The binder, an antibody Fv, covers a mostly helical patch and an adjoining loop on a DUF4469 domain-containing protein from Bacteroidia. All structures and outcomes here come from computation, and none has been measured in an experiment.

Target sequence: MAISQNPLTGKMSGTVGNFVTSTHRGQNIVRSKAFNPKDANSEAQQKHRNLFRMLSEEYVSLASVVKNGFPARPRVQTPYNAFMAINIPNAVDKSGSVPVIDYSKMVISKGSLVRVNLLGAELSVEGVTIRYQPQSHIPGASEDDEVVAVLKTQEGAVYVASKLRGSAEADEFLIAFPDASAERVLYAYLLVLSADRNSVSQSVYVSVT

Starting design: VH: QVQLQESGPGLVAPSQSLSITCTVSGFSLTDNAVNWVRQPPGKGLEWLGMIDDEGETVYNSALKSRLSISKDNSKSQVFLKMNSLHTDDTARYYCARQTFKGFDYWGQGTTVTVSS VL: DIVLTQSPASLSASVGETVTITCRASGNVENLLAWYQQKQGKSPQLLVYYANMLEDGVPSRFSGSGSGTQYSLKINSLQPDDFGSYYCQHYYMTITFGGGTKLEIK

This is the structural model for those sequences.
Amino acid sequence: MAISQNPLTGKMSGTVGNFVTSTHRGQNIVRSKAFNPKDANSEAQQKHRNLFRMLSEEYVSLASVVKNGFPARPRVQTPYNAFMAINIPNAVDKSGSVPVIDYSKMVISKGSLVRVNLLGAELSVEGVTIRYQPQSHIPGASEDDEVVAVLKTQEGAVYVASKLRGSAEADEFLIAFPDASAERVLYAYLLVLSADRNSVSQSVYVSVT
Amino acid sequence: QVQLQESGPGLVAPSQSLSITCTVSGFSLTDNAVNWVRQPPGKGLEWLGMIDDEGETVYNSALKSRLSISKDNSKSQVFLKMNSLHTDDTARYYCARQTFKGFDYWGQGTTVTVSS
Amino acid sequence: DIVLTQSPASLSASVGETVTITCRASGNVENLLAWYQQKQGKSPQLLVYYANMLEDGVPSRFSGSGSGTQYSLKINSLQPDDFGSYYCQHYYMTITFGGGTKLEIK
Repeated sequence: MAISQNPLTGKMSGTVGNFVTSTHRGQNIVRSKAFNPKDANSEAQQKHRNLFRMLSEEYVSLASVVKNGFPARPRVQTPYNAFMAINIPNAVDKSGSVPVIDYSKMVISKGSLVRVNLLGAELSVEGVTIRYQPQSHIPGASEDDEVVAVLKTQEGAVYVASKLRGSAEADEFLIAFPDASAERVLYAYLLVLSADRNSVSQSVYVSVT
Repeated sequence: QVQLQESGPGLVAPSQSLSITCTVSGFSLTDNAVNWVRQPPGKGLEWLGMIDDEGETVYNSALKSRLSISKDNSKSQVFLKMNSLHTDDTARYYCARQTFKGFDYWGQGTTVTVSS
Repeated sequence: DIVLTQSPASLSASVGETVTITCRASGNVENLLAWYQQKQGKSPQLLVYYANMLEDGVPSRFSGSGSGTQYSLKINSLQPDDFGSYYCQHYYMTITFGGGTKLEIK
């Protein structure tokens, strides 16, 4: 059983281990490498450097989960390398003058472990309730697999919740966070980890209604 | 403030074993992989292998049978051992820290000469 | 294993010129490619990572480009301090260095 408990910062504890959630990184924004007035690089190169920095900051905020998200990567690659390799080409919207991350396309884990089928996610006064089908009957799935959800608020706080896959035909759990509202959710993802952590599912973006 | 420093034997006879120690500071061996690279005189860089933050190793496949990399996290030391030396193993041996960027900090290297 | 072929193997250029060094991979390395500068008698120094990102403190006259199997390092307005050897390196499935390019200032 995993229990998320955070009076102010969204700290996670339980059977998955301790995940550290952080309050916002406002000072990191101020300290970005935005001021380089003598850089002769093109506007396109500077735009790409800003996007690279933004994805790197996402990795840092999610590192406790994402470091286990790419177990099939070559050992010479870091989990960061794997995260950037999949997300730079696919999770970036460069159509505007300022590039943005398309969180609906961002991937925080990749693998062939049987994923859960997302049924929906609804806001409640306590947080977000995610409903899904565990799919424990499919070959390769185990009741001991762990379903993990990650939610980040607009303010930068990260909340993580998990439970065993189990054997139910449908299941749900709550990601609790203070002052819950749909507008405060920046993104949420659902993924599955095997008990030995050698396998993961590809992460699924969770739309909150 | 990140530093790596290699210490090795200098001169070694053929058929003997080489042992080099990389002492690191400014970072923890539990946070970063360390790699070994050599450079024969007048030639290019050759990757030998790595030991990651968890202690797992990967070796250059051509040299794997002669190489062993280990570390002592509490002493901040990484060890390279190479057996059955040939004169062709004469080179400058480097250790380097690996981050997501690649090898961002290198030691000064230590020269090993394999000669009778 | 993926082999990196650098060209040219050596090159002479004058201060102020623009030079380009190429690195061809025998298979797709998915931009997991770095460039290093090695001045004579010194350790290599990281210049470029992820094919086109400059390491902190590297002058903007250096730029990396490419994707897939074709990569290059460009040095605009060559300075006396730029001579030395340049190596590409991938870390895709294993780690391999290119054969190097020696850049000599005329």

Numbering runs sequentially along each chain. Binder residues are marked heavy-chain or light-chain, and unmarked residues belong to the target. At the outset, the heavy chain surrounds R75 and V76 in the loop, while the light chain extends across the helices. Each variant is made from, and compared with, the best design so far, called the working design.

## Variant 1: light-chain 52

Does the light-chain N52→M variant represent an improvement in binding to the target?

Prediction: Yes, an improvement.

The asparagine in CDR-L2 only grazes H48. Methionine lies against both H48 and F52, and its backbone forms a hydrogen bond to Q45. A longer, flexible, nonpolar side chain plausibly suits these rings better than a short amide. The pose also shifts, adding hydrogen bonds from light-chain L54 to Q45 and from light-chain S60 to D39 and N41. This variant becomes the working design.

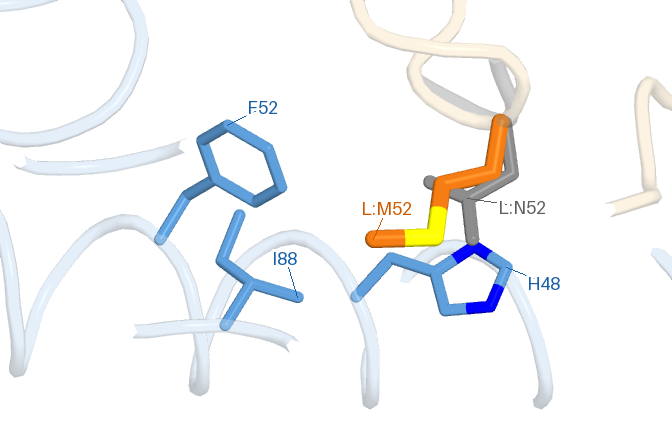
Light-chain N52→M near the target's H48, F52 and I88, with the old binder laid onto the new pose, the old side chain gray, the new one orange and target residues blue. Only one of the repeated predictions is pictured each time, with dashes for its possible hydrogen bonds; the text counts only contacts that most of the models share.

## Variant 2: light-chain 50

Does light-chain Y50→I leave binding intact?

Prediction: No, it impairs binding severely.

The tyrosine, also in CDR-L2, rests against F52. With isoleucine, no reliable pose emerges, so there are no new contacts to compare. A shorter, branched side chain may be unable to reach across the same space. The working design keeps its tyrosine.

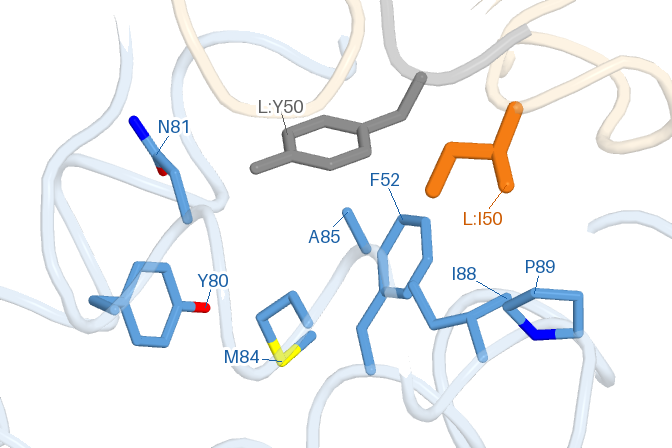
Light-chain Y50→I, with target residues including F52, Y80, M84 and I88.

## Variant 3: heavy-chain 56 and light-chain 52

Consider heavy-chain E56→Q with light-chain M52→H. Does the pair raise, lower, or preserve binding?

Prediction: Lowers it.

In CDR-H2, glutamine gives up the glutamate's negative charge and its close fit against the positive R75. Histidine merely brushes H48, losing methionine's contacts with F52 and Q45. The pose shifts, and the hydrogen bonds from light-chain L54 and S60 disappear. Either replacement could be responsible, and neither is kept.

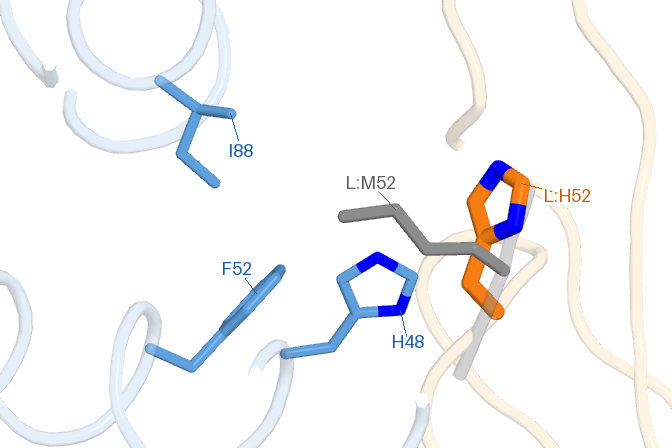
Light-chain M52→H beside the target's H48, F52 and I88.

## Variant 4: heavy-chain 31 and light-chain 50

Does combining heavy-chain D31→M with light-chain Y50→L improve binding?

Prediction: No, a large regression.

The CDR-H1 aspartate has only a glancing contact with A2, whereas the tyrosine sits against F52. The variant cannot be placed on the target with confidence. The resemblance to light-chain Y50→I casts suspicion on leucine, another branched aliphatic residue, but the heavy-chain replacement may contribute. Both are dropped.

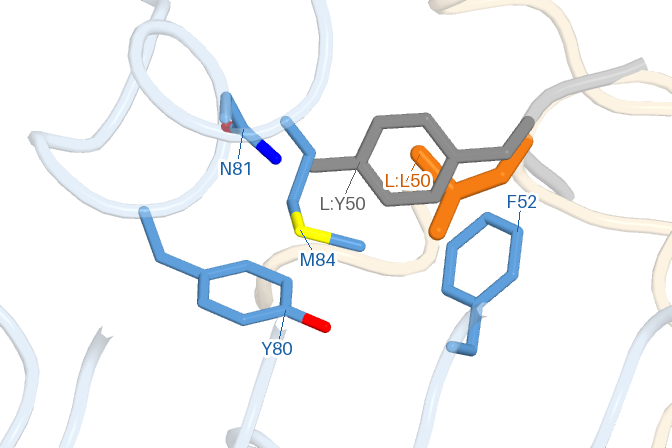
Light-chain Y50→L, laid onto the earlier design's pose, near the target's F52, Y80, N81 and M84.

## Variant 5: light-chain 50

Does binding survive light-chain Y50→E?

Prediction: Yes, essentially untouched.

Glutamate retains the contact with F52 and adds a hydrogen bond to N81. As the pose shifts, light-chain M52 and L54 lose their bonds to Q45, and light-chain M53 leaves H48, so gains and losses may cancel. An aromatic ring appears dispensable here. Reach and a polar tip, which tyrosine and glutamate share and isoleucine and leucine lack, may matter more. The working design stays as it is.

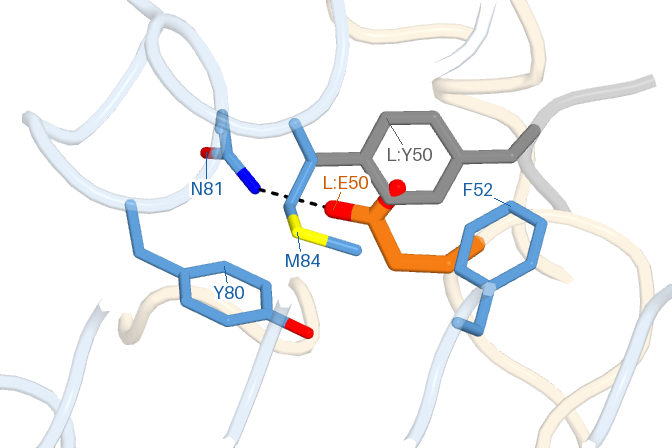
Light-chain Y50→E among the target's F52, Y80, N81 and M84.

## Variant 6: heavy-chain 99 and light-chain 50

Consider heavy-chain T99→N together with light-chain Y50→E. Is binding raised, lowered, or preserved?

Prediction: It is lowered.

The CDR-H3 threonine has no consistent target contact, and asparagine only skims T78. Glutamate again meets F52 and N81, while the shifted pose loses hydrogen bonds to Q45 and D39. Because the glutamate alone is about neutral, the asparagine is the likely cause, at least in this pairing, though its own contacts do not show why. Neither replacement is carried forward.

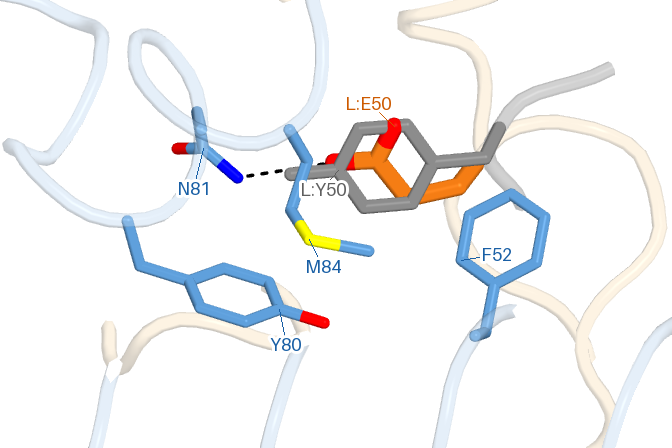
Light-chain Y50→E, with the target's F52, Y80, N81 and M84.

## Variant 7: heavy-chain 100

Is heavy-chain F100→I an improvement in binding?

Prediction: No, a regression.

Like phenylalanine, isoleucine at this CDR-H3 position leans on Y80 and hydrogen-bonds to N81 through its backbone. The losses lie elsewhere: heavy-chain M50 parts from R75, light-chain L32 from N81, and light-chain S60 from S42. The broad ring may help seat the whole interface in a way the smaller side chain cannot. Phenylalanine stays.

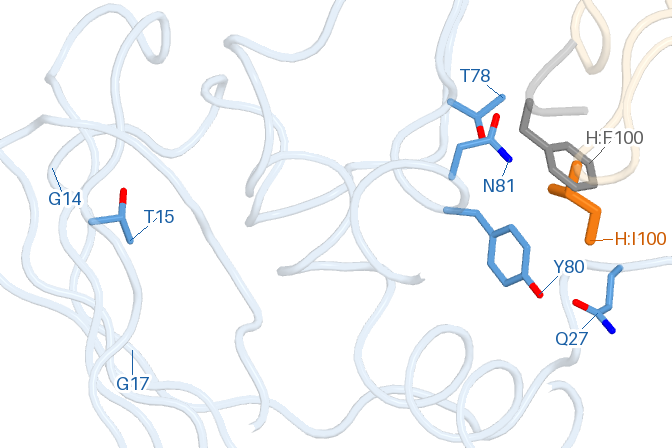
Heavy-chain F100→I, with target residues including T78, Y80 and N81.

## Variant 8: light-chain 30 and 53

Do light-chain E30→D and M53→L together leave binding intact?

Prediction: No, they impair it.

Shortening the CDR-L1 glutamate removes a faint contact with A85. In CDR-L2, leucine keeps methionine's contacts with H48 and F52 but misses R49. Both replacements sacrifice reach, which may explain the result, although their effects cannot be separated. The working design is unchanged.

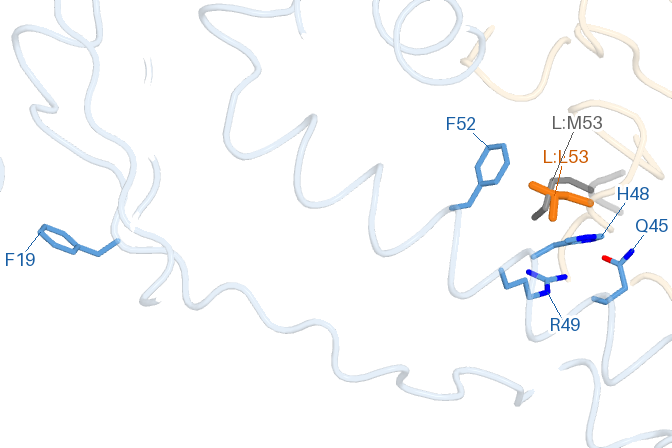
Light-chain M53→L near the target's Q45, H48, R49 and F52.

## Variant 9: light-chain 31 and 32

Consider light-chain N31→Y with L32→H. Does this raise, lower, or preserve binding?

Prediction: Raises it.

Both positions lie in CDR-L1. The asparagine makes no lasting contact, whereas tyrosine brings a ring against H48 and F52. Leucine touches Q77, N81 and A85; histidine gives up A85, keeps the others and adds a hydrogen bond to Q77. An aromatic residue facing rings and a polar one facing amides are both sensible matches. The binder also adopts a different pose, and neither replacement can claim the gain alone. Both enter the working design.

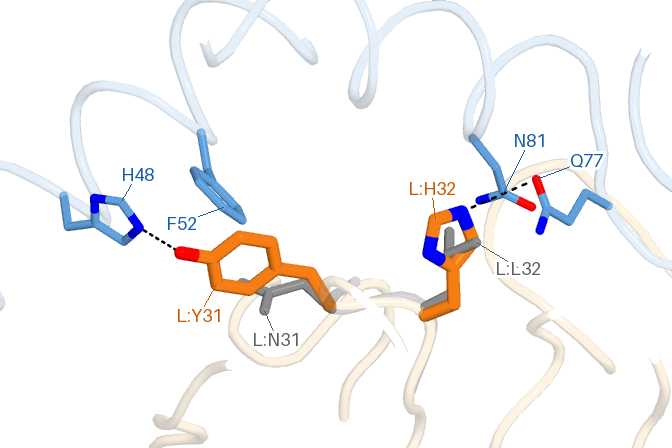
Light-chain N31→Y and L32→H with the target's H48, F52, Q77 and N81, the old binder laid onto the new pose.

## Variant 10: light-chain 91

Does the light-chain Y91→L variant bind the target better?

Prediction: No, it is a large regression.

The CDR-L3 tyrosine lies against N81, while leucine makes only marginal contact with V76 and Q77. In the shifted pose, light-chain Y31 loses F52, light-chain H32 loses its bond to Q77, and heavy-chain F100 leaves Y59. New contacts from heavy-chain F100 to N81 and light-chain M53 to R49 apparently do not compensate. The tyrosine is retained.

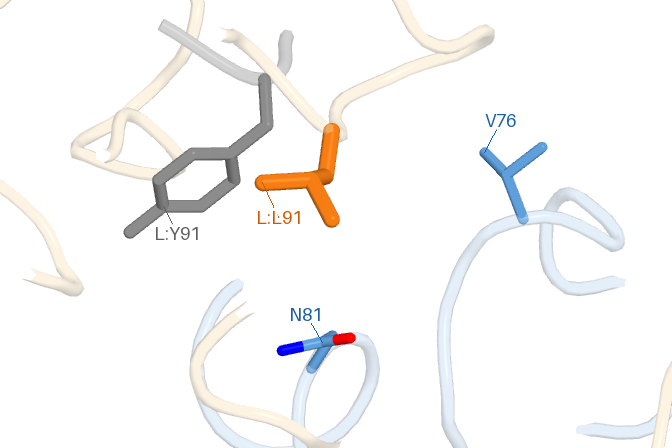
Light-chain Y91→L beside the target's V76 and N81.

## Variant 11: light-chain 91

Does light-chain Y91→S leave binding intact?

Prediction: No, it greatly impairs binding.

Serine trades the snug contact with N81 for passing touches on V76, Q77 and N81, and the pose shifts. Since neither a small hydroxyl-bearing residue nor the nonpolar leucine can stand in, the position probably needs the size and flat shape of tyrosine's ring. The working design stands.

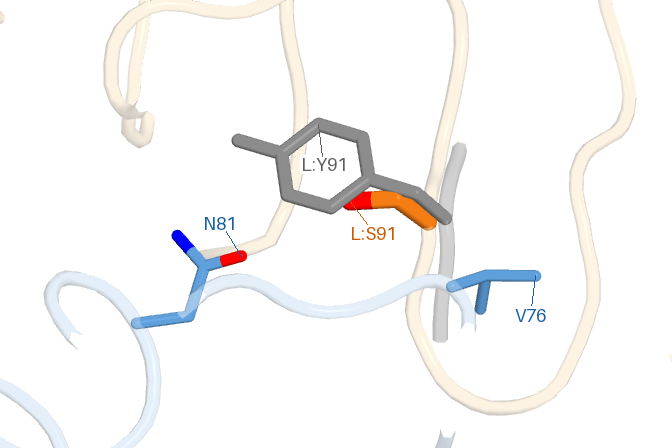
Light-chain Y91→S near the target's V76 and N81.

## Variant 12: heavy-chain 99

Consider heavy-chain T99→G. Does it raise, lower, or preserve binding?

Prediction: Raises it.

In the current pose, threonine scarcely reaches T78, and the same is true of glycine. The change appears next door, where heavy-chain F100 gains a backbone hydrogen bond to T78 as the pose shifts. Removing the side chain may let CDR-H3 settle into a better shape, which would also fit the poor showing of the bulkier asparagine. Glycine joins the working design.

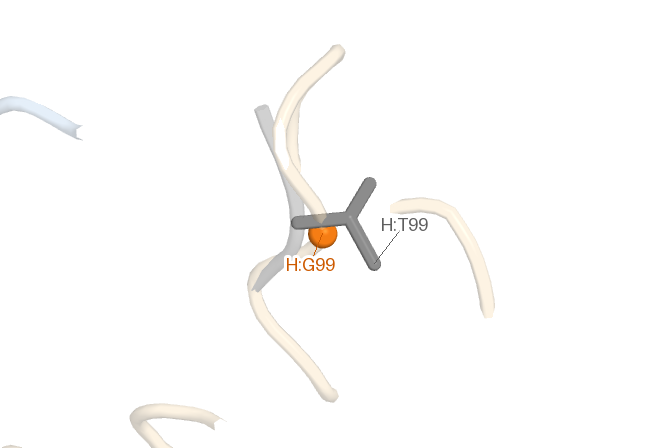
Heavy-chain T99→G, with the old binder laid onto the new pose and no target residue near enough to be drawn.

## Variant 13: heavy-chain 100 and light-chain 92

Does pairing heavy-chain F100→R with light-chain Y92→L improve binding?

Prediction: No, a regression.

Arginine preserves the contacts with Y59 and Y80 and the backbone bond to T78. Leucine, in CDR-L3, preserves the backbone bond to Q77. The pose shifts, however, and light-chain Y50 separates from Y80. A charged group may suit this aromatic patch less well than phenylalanine, but the contacts explain little and neither replacement is tested alone. Both are set aside.

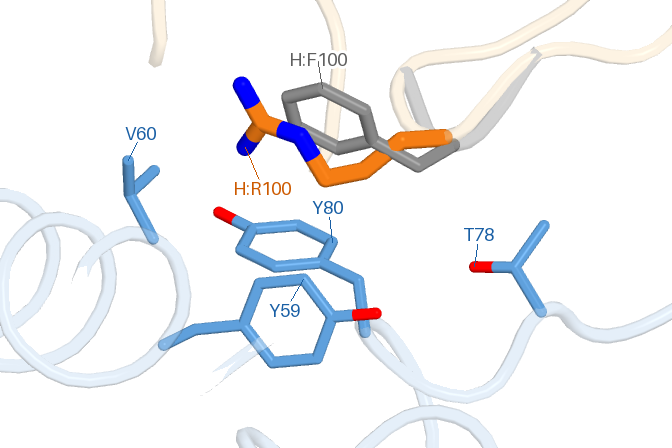
Heavy-chain F100→R with the target's Y59, V60, T78 and Y80, the old binder laid onto the new pose.

## Variant 14: light-chain 93

Does light-chain M93→E leave binding intact?

Prediction: Yes, it is about the same.

The CDR-L3 methionine rests on P74, whereas glutamate just brushes V76. The pose shifts and heavy-chain D52 fits more closely against R75. Either this offsets the loss or the P74 contact contributes little. With no clear gain, the working design keeps methionine.

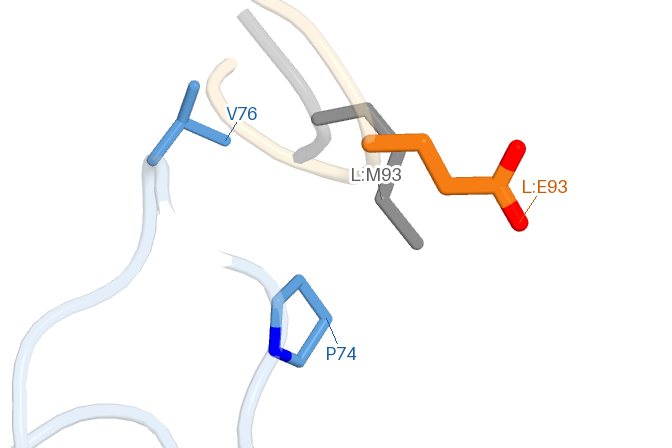
Light-chain M93→E beside the target's P74 and V76.

## The resulting design

The best design is variant 12, which carries light-chain N52→M, N31→Y and L32→H and heavy-chain T99→G. It is predicted to bind far better than the starting design, with a confidently modelled interface.

Final design: VH: QVQLQESGPGLVAPSQSLSITCTVSGFSLTDNAVNWVRQPPGKGLEWLGMIDDEGETVYNSALKSRLSISKDNSKSQVFLKMNSLHTDDTARYYCARQGFKGFDYWGQGTTVTVSS VL: DIVLTQSPASLSASVGETVTITCRASGNVEYHLAWYQQKQGKSPQLLVYYAMMLEDGVPSRFSGSGSGTQYSLKINSLQPDDFGSYYCQHYYMTITFGGGTKLEIK

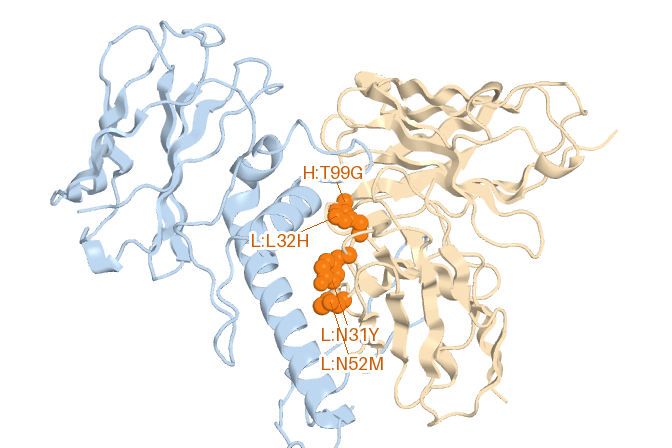
The whole final complex, with the target pale blue, the binder pale orange and the side chains that differ from the start as orange spheres.

## What this target wants

On the helices, the predictions favor long nonpolar or aromatic side chains around F52. Light-chain Y31, Y50, M52 and M53 all meet it, with light-chain M52 extending to H48 and R49 and light-chain Y50 to Y80, M84 and I88. Nearby, they favor rings at light-chain 91, against N81, and heavy-chain 100, against Y59 and Y80, with glycine at heavy-chain 99.

In the loop, R75 forms salt bridges with heavy-chain D52 and E54 and lies against heavy-chain E56. V76 sits among heavy-chain M50 and V58 and light-chain I95, with heavy-chain Q98 bonding to its backbone. Q77 finds hydrogen-bond partners in light-chain H32 and the backbone of light-chain Y92. This acidic, nonpolar and polar arrangement looks worth preserving, though most of it is not tested directly.

The predictions argue against branched aliphatic residues at light-chain 50, leucine or serine at light-chain 91, and isoleucine at heavy-chain 100. Glutamate is tolerated at light-chain 50 or 93 in the designs where it is tried alone, but brings no predicted gain.